Mutating an antibody against the protease Prp

The target is the ribosomal-processing cysteine protease Prp from Lactobacillus equicursoris: MIKVRMKKSKNKVVLQASGHAMQAPKGQDIVCAAFSILWQHTLYNCNDAEERQDGQVDRITIPLRTENNLALCRAFHRSVEVLAGQYPDNLEFDYEQE

The starting antibody Fv, numbered sequentially along each chain (H: heavy, L: light; target residues take no prefix), is: VH: QVQLVQSGAEVKKPGASVKVSCKASGYIFDDFNMSWVRQAPGQGLEWMGVIFLNGNTNYAQKLQGRVTMTTDTSTSTAYMELRSLRSDDTAVYYCAREVSRYLDVWGQGTTVTVSS VL: DIQMTQSPSSLSASVGDRVTITCRASEDIDDRVSWYQQKPGKAPKLLIYAADNLKTGVPSRFSGSGSGTDFTLTISSLQPEDFATYYCQQYRGPITFGQGTKLEIK

Predicted starting complex, target first:
Amino acid sequence: MIKVRMKKSKNKVVLQASGHAMQAPKGQDIVCAAFSILWQHTLYNCNDAEERQDGQVDRITIPLRTENNLALCRAFHRSVEVLAGQYPDNLEFDYEQE
Amino acid sequence: QVQLVQSGAEVKKPGASVKVSCKASGYIFDDFNMSWVRQAPGQGLEWMGVIFLNGNTNYAQKLQGRVTMTTDTSTSTAYMELRSLRSDDTAVYYCAREVSRYLDVWGQGTTVTVSS
Amino acid sequence: DIQMTQSPSSLSASVGDRVTITCRASEDIDDRVSWYQQKPGKAPKLLIYAADNLKTGVPSRFSGSGSGTDFTLTISSLQPEDFATYYCQQYRGPITFGQGTKLEIK
């Protein structure tokens, strides 16, 4: 089970992931592979994005001061809403907006 | 203010079809999924299915083959069509916006009456 | 599909009472539960998501708890506007609702 949280505030987004998100490539778990690509794509393409690991939780902090970051965060949210909705047994998503 | 406004009440005969519309406002329509839920008179809530923001659908098994859910992004409108109507399809039909699979905003409901 | 069984089906209570409604899932659903209030002739209204998160604008007398298979909705001091039907919903799998709990004035 992959657990994802997205917290959006005025000037940043914080993404959190736990479970099999990034540490266990899945030859037999397509949902884990799909999420890993979404996570890595967002991390590597957002300006000034920072990843930290806190125990078993991975965290990306993304400043929302560029159009590039706004677009990529919107794309992440849209993609994970669909993925979690289609595969609720494999991926949970929680969205908060401050 | 997030708002979902549905089309008006319908009276149909058995065997006909009905198409209910749900117009969204106050948010970016294609950033969220839309569920449809119905409620027969004096009964509980029954989930009918979801249309995802990418156009994919997942229907309740009971309704598979009789229901079609679509969207028109240019008008921010979701549609639910139910075919081969029976008297036990008489219900109030709701659209509801999904946030992380729970239903945070609901339309006002559309009464569909199926009688001969 | 995951079944949600609500208890009780109906109850009568007085203003000021503490009310508890329970929901049991047929399998472990973690915290993937939401609760809705529905008044006659009106659409349902979201109260709680993820078992215990109160939606913004919902009075603090409402609370939720539970994880796994057993969940509760609690109203700490019942108000006249709280007489309604309450539904739980799971979203661990394809959405299903409990059968509802009708809360009536005594």
């Amino acid at each position: 089970m992959i657990k994802v949280r997205m917290k959006k505030s005025k000037n940043k987004v914080v993404l959190q992931a736990s479970g099999h998100a990034m540490q266990a490539p899945k030859g037999q778990d397509i949902v884990c592979a799909a999420f890993s690509i979404l996570w890595q794509h967002t991390l590597y393409n957002c300006n000034d994005a920072e990843e930290r690991q806190d125990g078993q939780v991975d965290r990306i902090t993304i400043p929302l001061r560029t159009e590039n970051n706004l677009a990529l965060c919107r794309a992440f949210h849209r993609s994970v809403e669909v993925l979690a909705g289609q595969y609720p047994d494999n991926l949970e998503f929680d969205y908060e907006q401050e | 203010q997030v708002q979902l406004v549905q089309s008006g009440a319908e009276v149909k005969k058995p065997g006909a079809s009905v198409k209910v519309s749900c117009k969204a406002s106050g948010y970016i329509f294609d950033d969220f999924n839309m569920s449809w839920v119905r409620q027969a008179p004096g009964q509980g809530l029954e989930w009918m299915g979801v249309i995802f923001l990418n156009g994919n659908t997942n229907y309740a098994q009971k309704l598979q083959g009789r229901v079609t859910m679509t969207t028109d992004t240019s008008t921010s409108t979701a549609y639910m069509e139910l075919r081969s109507l029976r008297s036990d399809d008489t219900a109030v039909y709701y659209c509801a916006r999904e946030v992380s699979r729970y239903l945070d905003v609901w339309g006002q409901g559309t009464t569909v009456t199926v009688s001969s | 599909d995951i079944q949600m069984t609500q208890s009780p089906s109906s109850l009568s209570a007085s203003v000021g009472d503490r009310v508890t409604i329970t929901c049991r899932a047929s399998e472990d659903i973690d915290d993937r539960v939401s609760w809705y209030q529905q008044k006659p002739g009106k659409a349902p209204k979201l109260l709680i998501y993820a078992a215990d998160n109160l939606k913004t604008g919902v009075p603090s007398r409402f609370s939720g708890s539970g994880s796994g298979t057993d969940f509760t909705l609690t109203i700490s001091s019942l108000q006249p506007e709280d007489f309604a039907t309450y539904y739980c919903q799971q979203y661990r799998g394809p959405i299903t609702f409990g059968q509802g709990t009708k809360l009536e004035i005594k």

Every structure and binding outcome here is computed rather than measured.

Should L:R32E/L:Y91W be considered a gain-of-binding mutant? No, predicted binding falls sharply from the starting design, which remains the current lead. L:R32 in CDR-L1 forms salt bridges with the target's E92 and D94, whereas L:Y91 has no stable contact. The mutant cannot be placed reliably, plausibly because glutamate brings repulsion to this acidic strand.

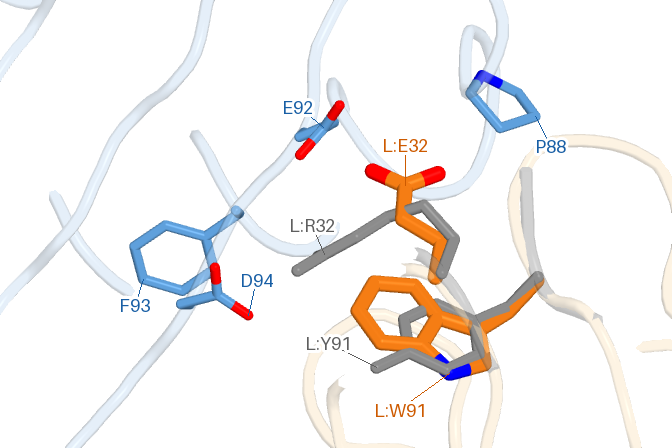
L:R32E/L:Y91W overlaid on the earlier pose near E92 and D94, with old side chains gray, new ones orange and target residues blue. Throughout, dashed lines are the polar contacts of just the one model drawn; the text goes by what most predictions agree on, which may be fewer bonds.

Does H:L53I/H:N56D/H:S100E/L:R32T lose or gain predicted affinity? It loses heavily, leaving no dependable binding mode. In the current lead, H:L53 rests against R78 and V82, H:N56 grazes Q86, and H:S100 hydrogen-bonds to E81 and the backbone of F93 and Y95. Adding an acid beside E81 while removing L:R32's positive charge probably hurts.

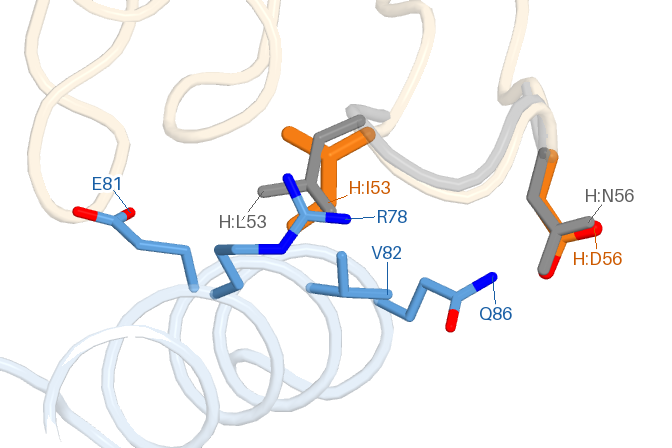
H:L53I/H:N56D overlaid on the earlier pose near R78, V82 and Q86.

For H:D30E/H:D31S/H:L53N/L:Y91N, which way does computed binding move? Steeply downward. The two CDR-H1 aspartates pair with R74 and R78 on the target's helix. Serine removes a charge and asparagine makes the H:L53 contact polar, but with the mutant's position uncertain, neither can be singled out.

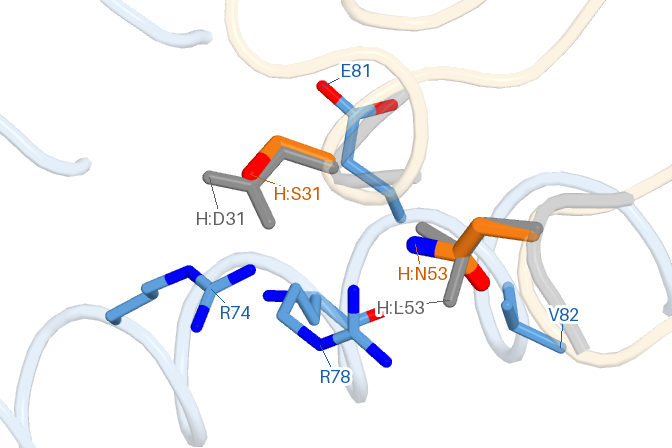
H:D31S/H:L53N overlaid on the earlier pose near R74, R78 and V82.

Briefly: H:S100L/L:G93M and predicted binding? Badly impaired, with no convincing complex. H:S100 in CDR-H3 sits between the target's helix and strand, where leucine may be too large and offers no side-chain hydrogen bond. Methionine also adds bulk where L:G93 just brushes P88.

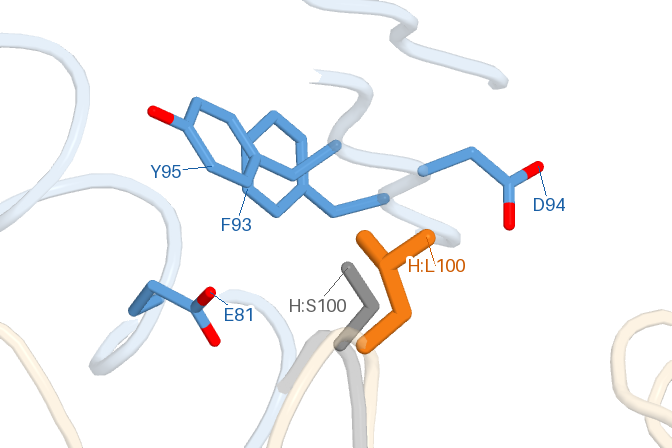
H:S100L overlaid on the earlier pose near E81, F93 and Y95.

Relative to the current lead, is H:L53F/L:A50L modelled as tighter or looser? Much looser. Both mutations enlarge hydrophobic side chains, one against R78 and V82, the other at the edge of D94. No reliable arrangement emerges, so the contacts cannot say which is responsible.

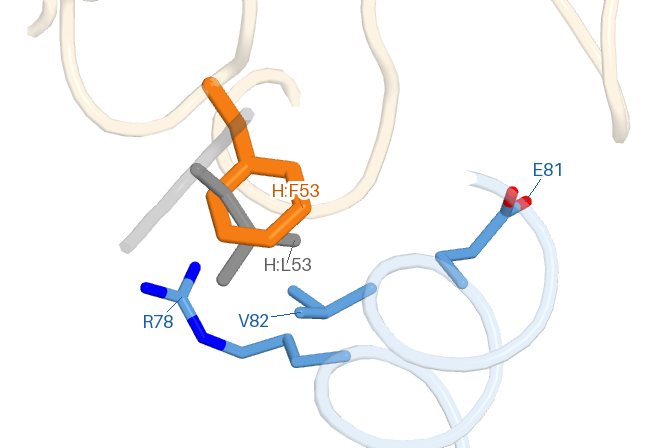
H:L53F with R78, E81 and V82.

Does H:I28V/H:S100N count as a predicted gain? No, it is a large loss, and its placement is unresolved. Valine trims a residue that hardly reaches R74. Asparagine is polar but bigger than serine, so the loss hints that size matters at H:S100.

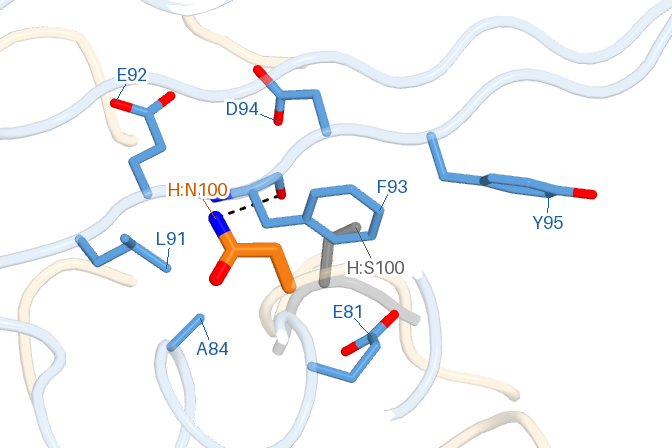
H:S100N with E81, F93 and Y95.

Is affinity expected to rise or fall with H:I28V/H:F52M/H:L53Y/L:D30Q? It falls a long way, and no clear pose survives. In the current lead, H:F52 covers V82, G85 and Q86, while L:D30 pairs with K3 despite lying near acidic E92. Reshaping CDR-H2 and neutralizing that aspartate could each contribute.

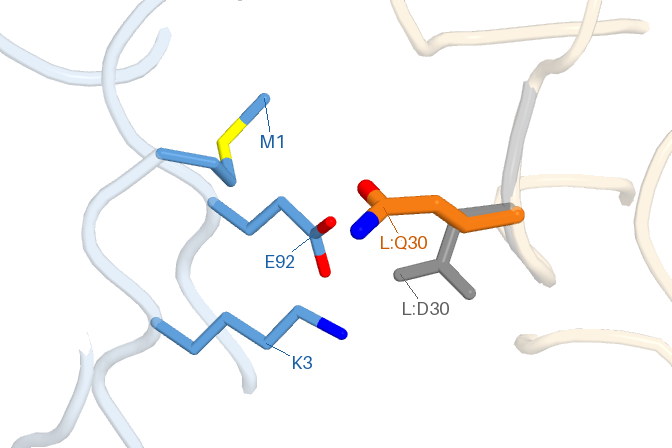
L:D30Q overlaid on the earlier pose near K3 and E92.

In which direction does H:S100H/L:R32A shift predicted binding? Far downward, without a trustworthy complex. Histidine puts a ring in serine's small niche, and alanine gives up the salt bridges to E92 and D94. Either could disrupt the grip on the strand.

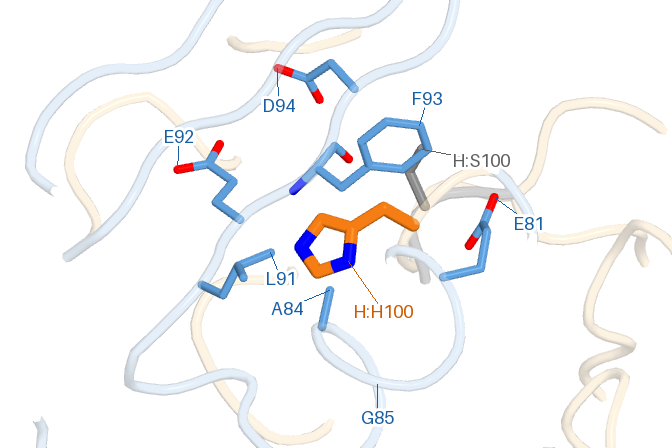
H:S100H with E81, E92, F93 and D94.

What does L:R92N/L:P94K do to modelled binding? It impairs it severely, leaving the pose in doubt. Asparagine cannot keep L:R92's salt bridge to D89. L:P94 makes no lasting contact, but replacing proline may loosen CDR-L3.

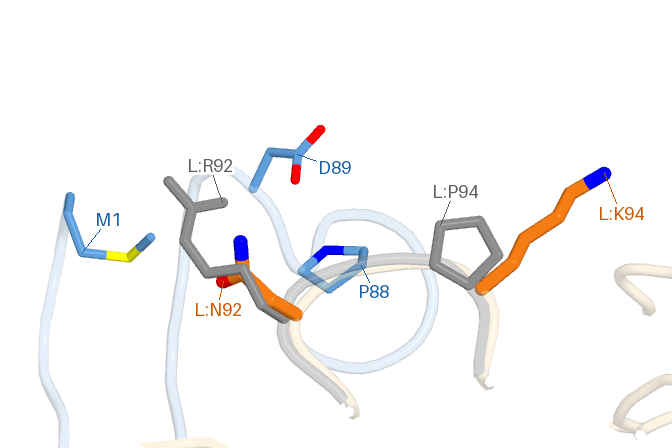
L:R92N/L:P94K overlaid on the earlier pose near P88 and D89.

Is H:D31Y/L:G93S predicted to bind more tightly or more loosely? Far more loosely, with no settled orientation. Tyrosine removes the charge that holds H:D31 to R74 and R78, a likely cost, though losing glycine's flexibility near P88 may also matter.

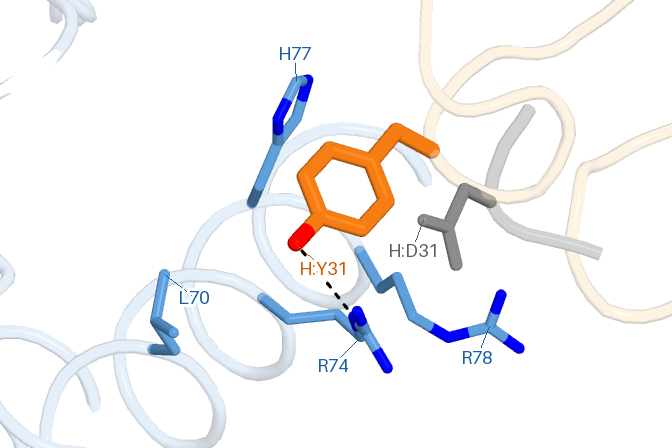
H:D31Y with R74, H77 and R78.

Should H:F52W/L:R92K be called a gain-of-binding mutant? No, predicted binding is about neutral, and the current lead stands. Tryptophan keeps only G85 of phenylalanine's partners, and H:N54 leaves V82. Lysine still touches D89 without the salt bridge, suggesting these particular contacts are dispensable.

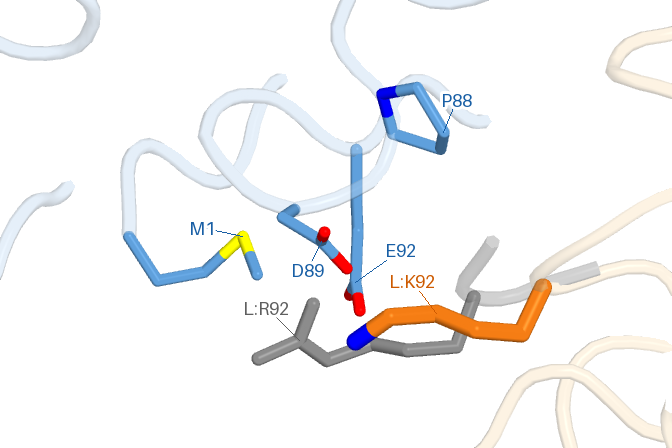
L:R92K with P88, D89 and E92.

Does H:Y102I/L:R32N lose or gain computed affinity? It loses. Position H:102 stays marginal, now skimming D94 instead of Y95, while asparagine trades L:R32's salt bridges for hydrogen bonding to E92. H:N33, H:L53 and H:S100 gain contacts with E81, but H:D30 loses its bridge to R78 and H:S100 its bond to Y95. The gains apparently fail to compensate.

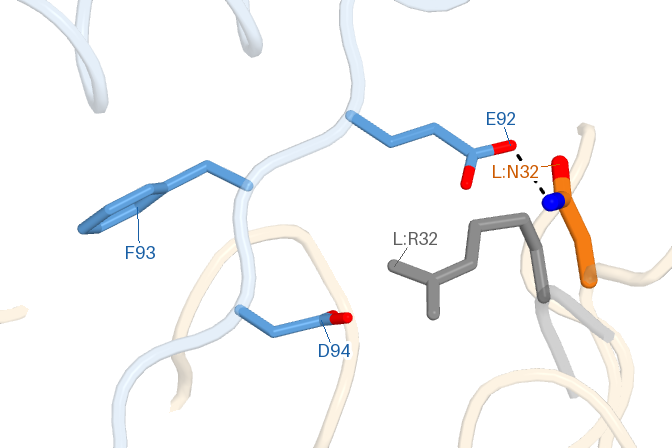
L:R32N with E92, F93 and D94.

For H:I28F/H:D30E/L:K55R/L:Y91R, which way does predicted binding go? Upward, and this mutant becomes the current lead. H:F28 lies against L70 and R74, where isoleucine hardly reached, and L:R91 turns an idle position into salt bridges with E92 and D94. H:E30 keeps R74 but releases R78, and L:R55 only skims E96.

The pose shifts: H:N33 and H:L53 engage E81 and H:V99 meets F93, while H:F52 leaves G85, H:N54 leaves V82 and H:D31 no longer lies against R74. Extra hydrophobic coverage and charge pairing probably help, though no mutation is tested alone.

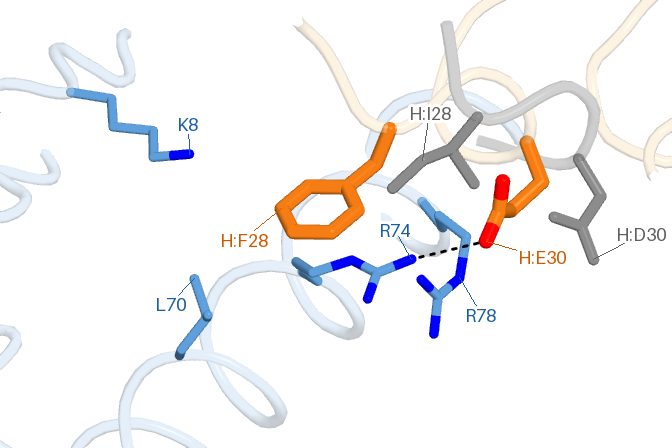
H:D30E/H:I28F with L70, R74 and R78.

Briefly: H:F28I/H:L53F/H:E98R/L:R91Y and expected binding? Greatly impaired relative to the new current lead. The two reversions give up L70 and position L:91's salt bridges, which likely explains much of the drop. H:F53 touches R78 and V82 instead of E81 and V82, H:R98 finds no partner where glutamate grazed E81, and H:N33 and H:S100 lose hydrogen bonds to E81.

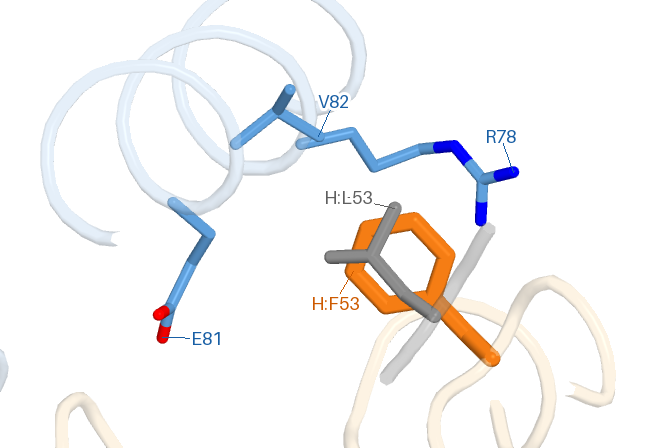
H:L53F with R78, E81 and V82.

Against the current lead, is H:F28Q/H:D31Y a tighter or looser binder in the model? Much looser, with no credible placement. Glutamine removes the ring against L70 and R74, and tyrosine removes the charge facing R74 and R78. Together they probably undo CDR-H1's hold on the helix.

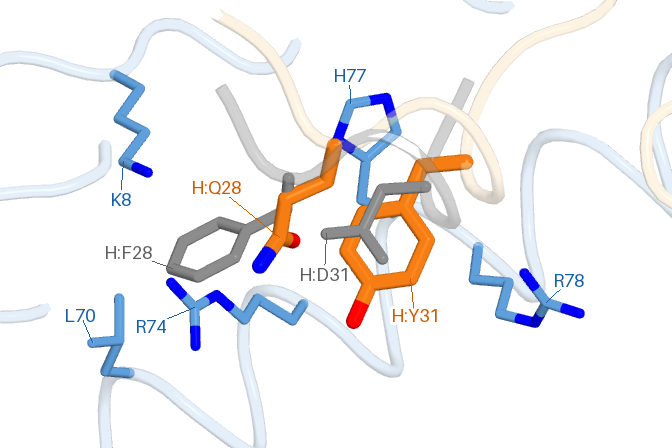
H:D31Y/H:F28Q with L70, R74 and R78.

Is H:F28D/H:N33F/L:T56S/L:R91K a predicted gain? No, it is a major loss, and the complex is uncertain. Aspartate puts a charge by hydrophobic L70, and phenylalanine cannot keep H:N33's hydrogen bond to E81. The other mutations are conservative but alter L:T56, which bonds to E96, and L:R91, which bridges E92 and D94.

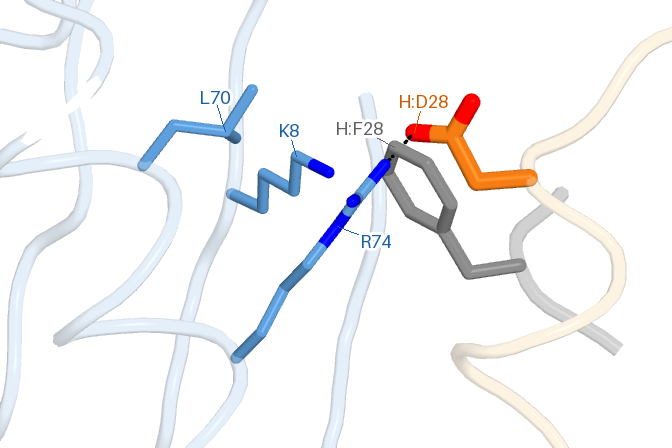
H:F28D with L70 and R74.

Does H:L53F/L:D31T lose or gain predicted affinity? It gains, and becomes the current lead. H:F53 spans R78, E81 and V82, where leucine reached only E81 and V82. Threonine gives up L:D31's salt bridge to K3 but removes a negative charge near E92. Elsewhere, H:R97 bonds to Q97, L:T56 meets E98, and L:R32 loses its bridge to E92. H:L53F also appeared in two much weaker mutants, so any benefit seems to depend on the accompanying residues.

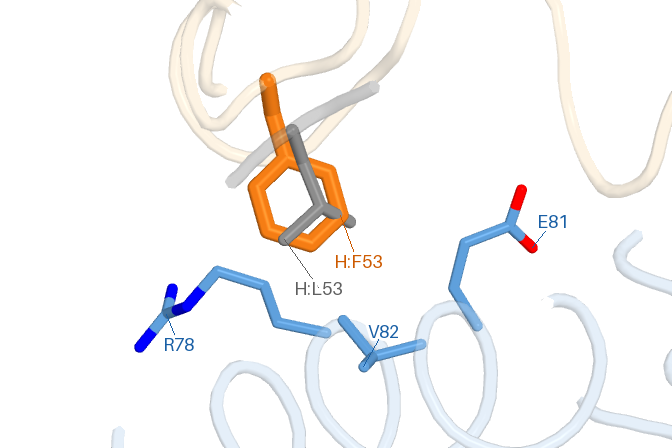
H:L53F with R78, E81 and V82.

This last mutant is the best overall, carrying H:I28F/H:D30E/H:L53F/L:D31T/L:K55R/L:Y91R. It is predicted to bind far better than the starting design, with moderate confidence in its interface.

Its sequence is: VH: QVQLVQSGAEVKKPGASVKVSCKASGYFFEDFNMSWVRQAPGQGLEWMGVIFFNGNTNYAQKLQGRVTMTTDTSTSTAYMELRSLRSDDTAVYYCAREVSRYLDVWGQGTTVTVSS VL: DIQMTQSPSSLSASVGDRVTITCRASEDIDTRVSWYQQKPGKAPKLLIYAADNLRTGVPSRFSGSGSGTDFTLTISSLQPEDFATYYCQQRRGPITFGQGTKLEIK

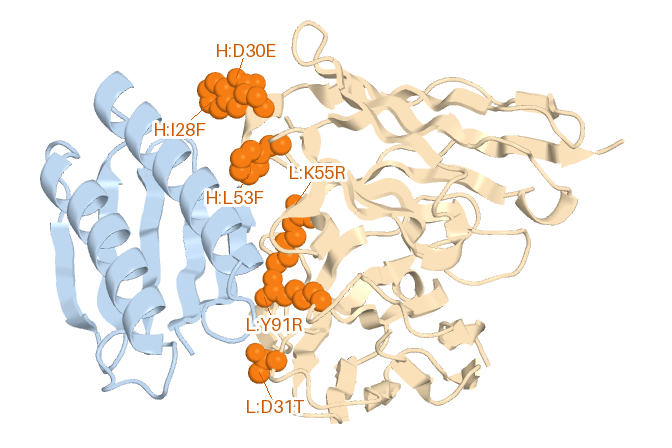
The final complex, with the target pale blue, the binder pale orange and side chains that differ from the start as orange spheres.

What does this target want from a binder? Along its helix, the predictions favor acids at H:30 and H:31 facing R74 and R78, flanked by aromatic rings: H:F28 against L70, H:F32 against H77 and Y95, and H:F53 across R78, E81 and V82. Small polar H:N33 and H:S100 supply hydrogen bonds to E81, while hydrophobic H:V99 covers F93 and Y95.

On the acidic strand and neighboring loop, they favor arginines: L:R91 for E92 and D94, and L:R32 and L:R92 for D89, although lysine appears tolerated at L:92. L:D30 pairs with K3, and L:Y49 and L:T56 hydrogen-bond to E96.

The predictions argue against enlarging H:S100, removing the charge at H:D31 or L:R32, replacing the ring at H:F28, or adding acids near E92. Because every mutant combines several mutations, these are patterns across designs rather than isolated effects.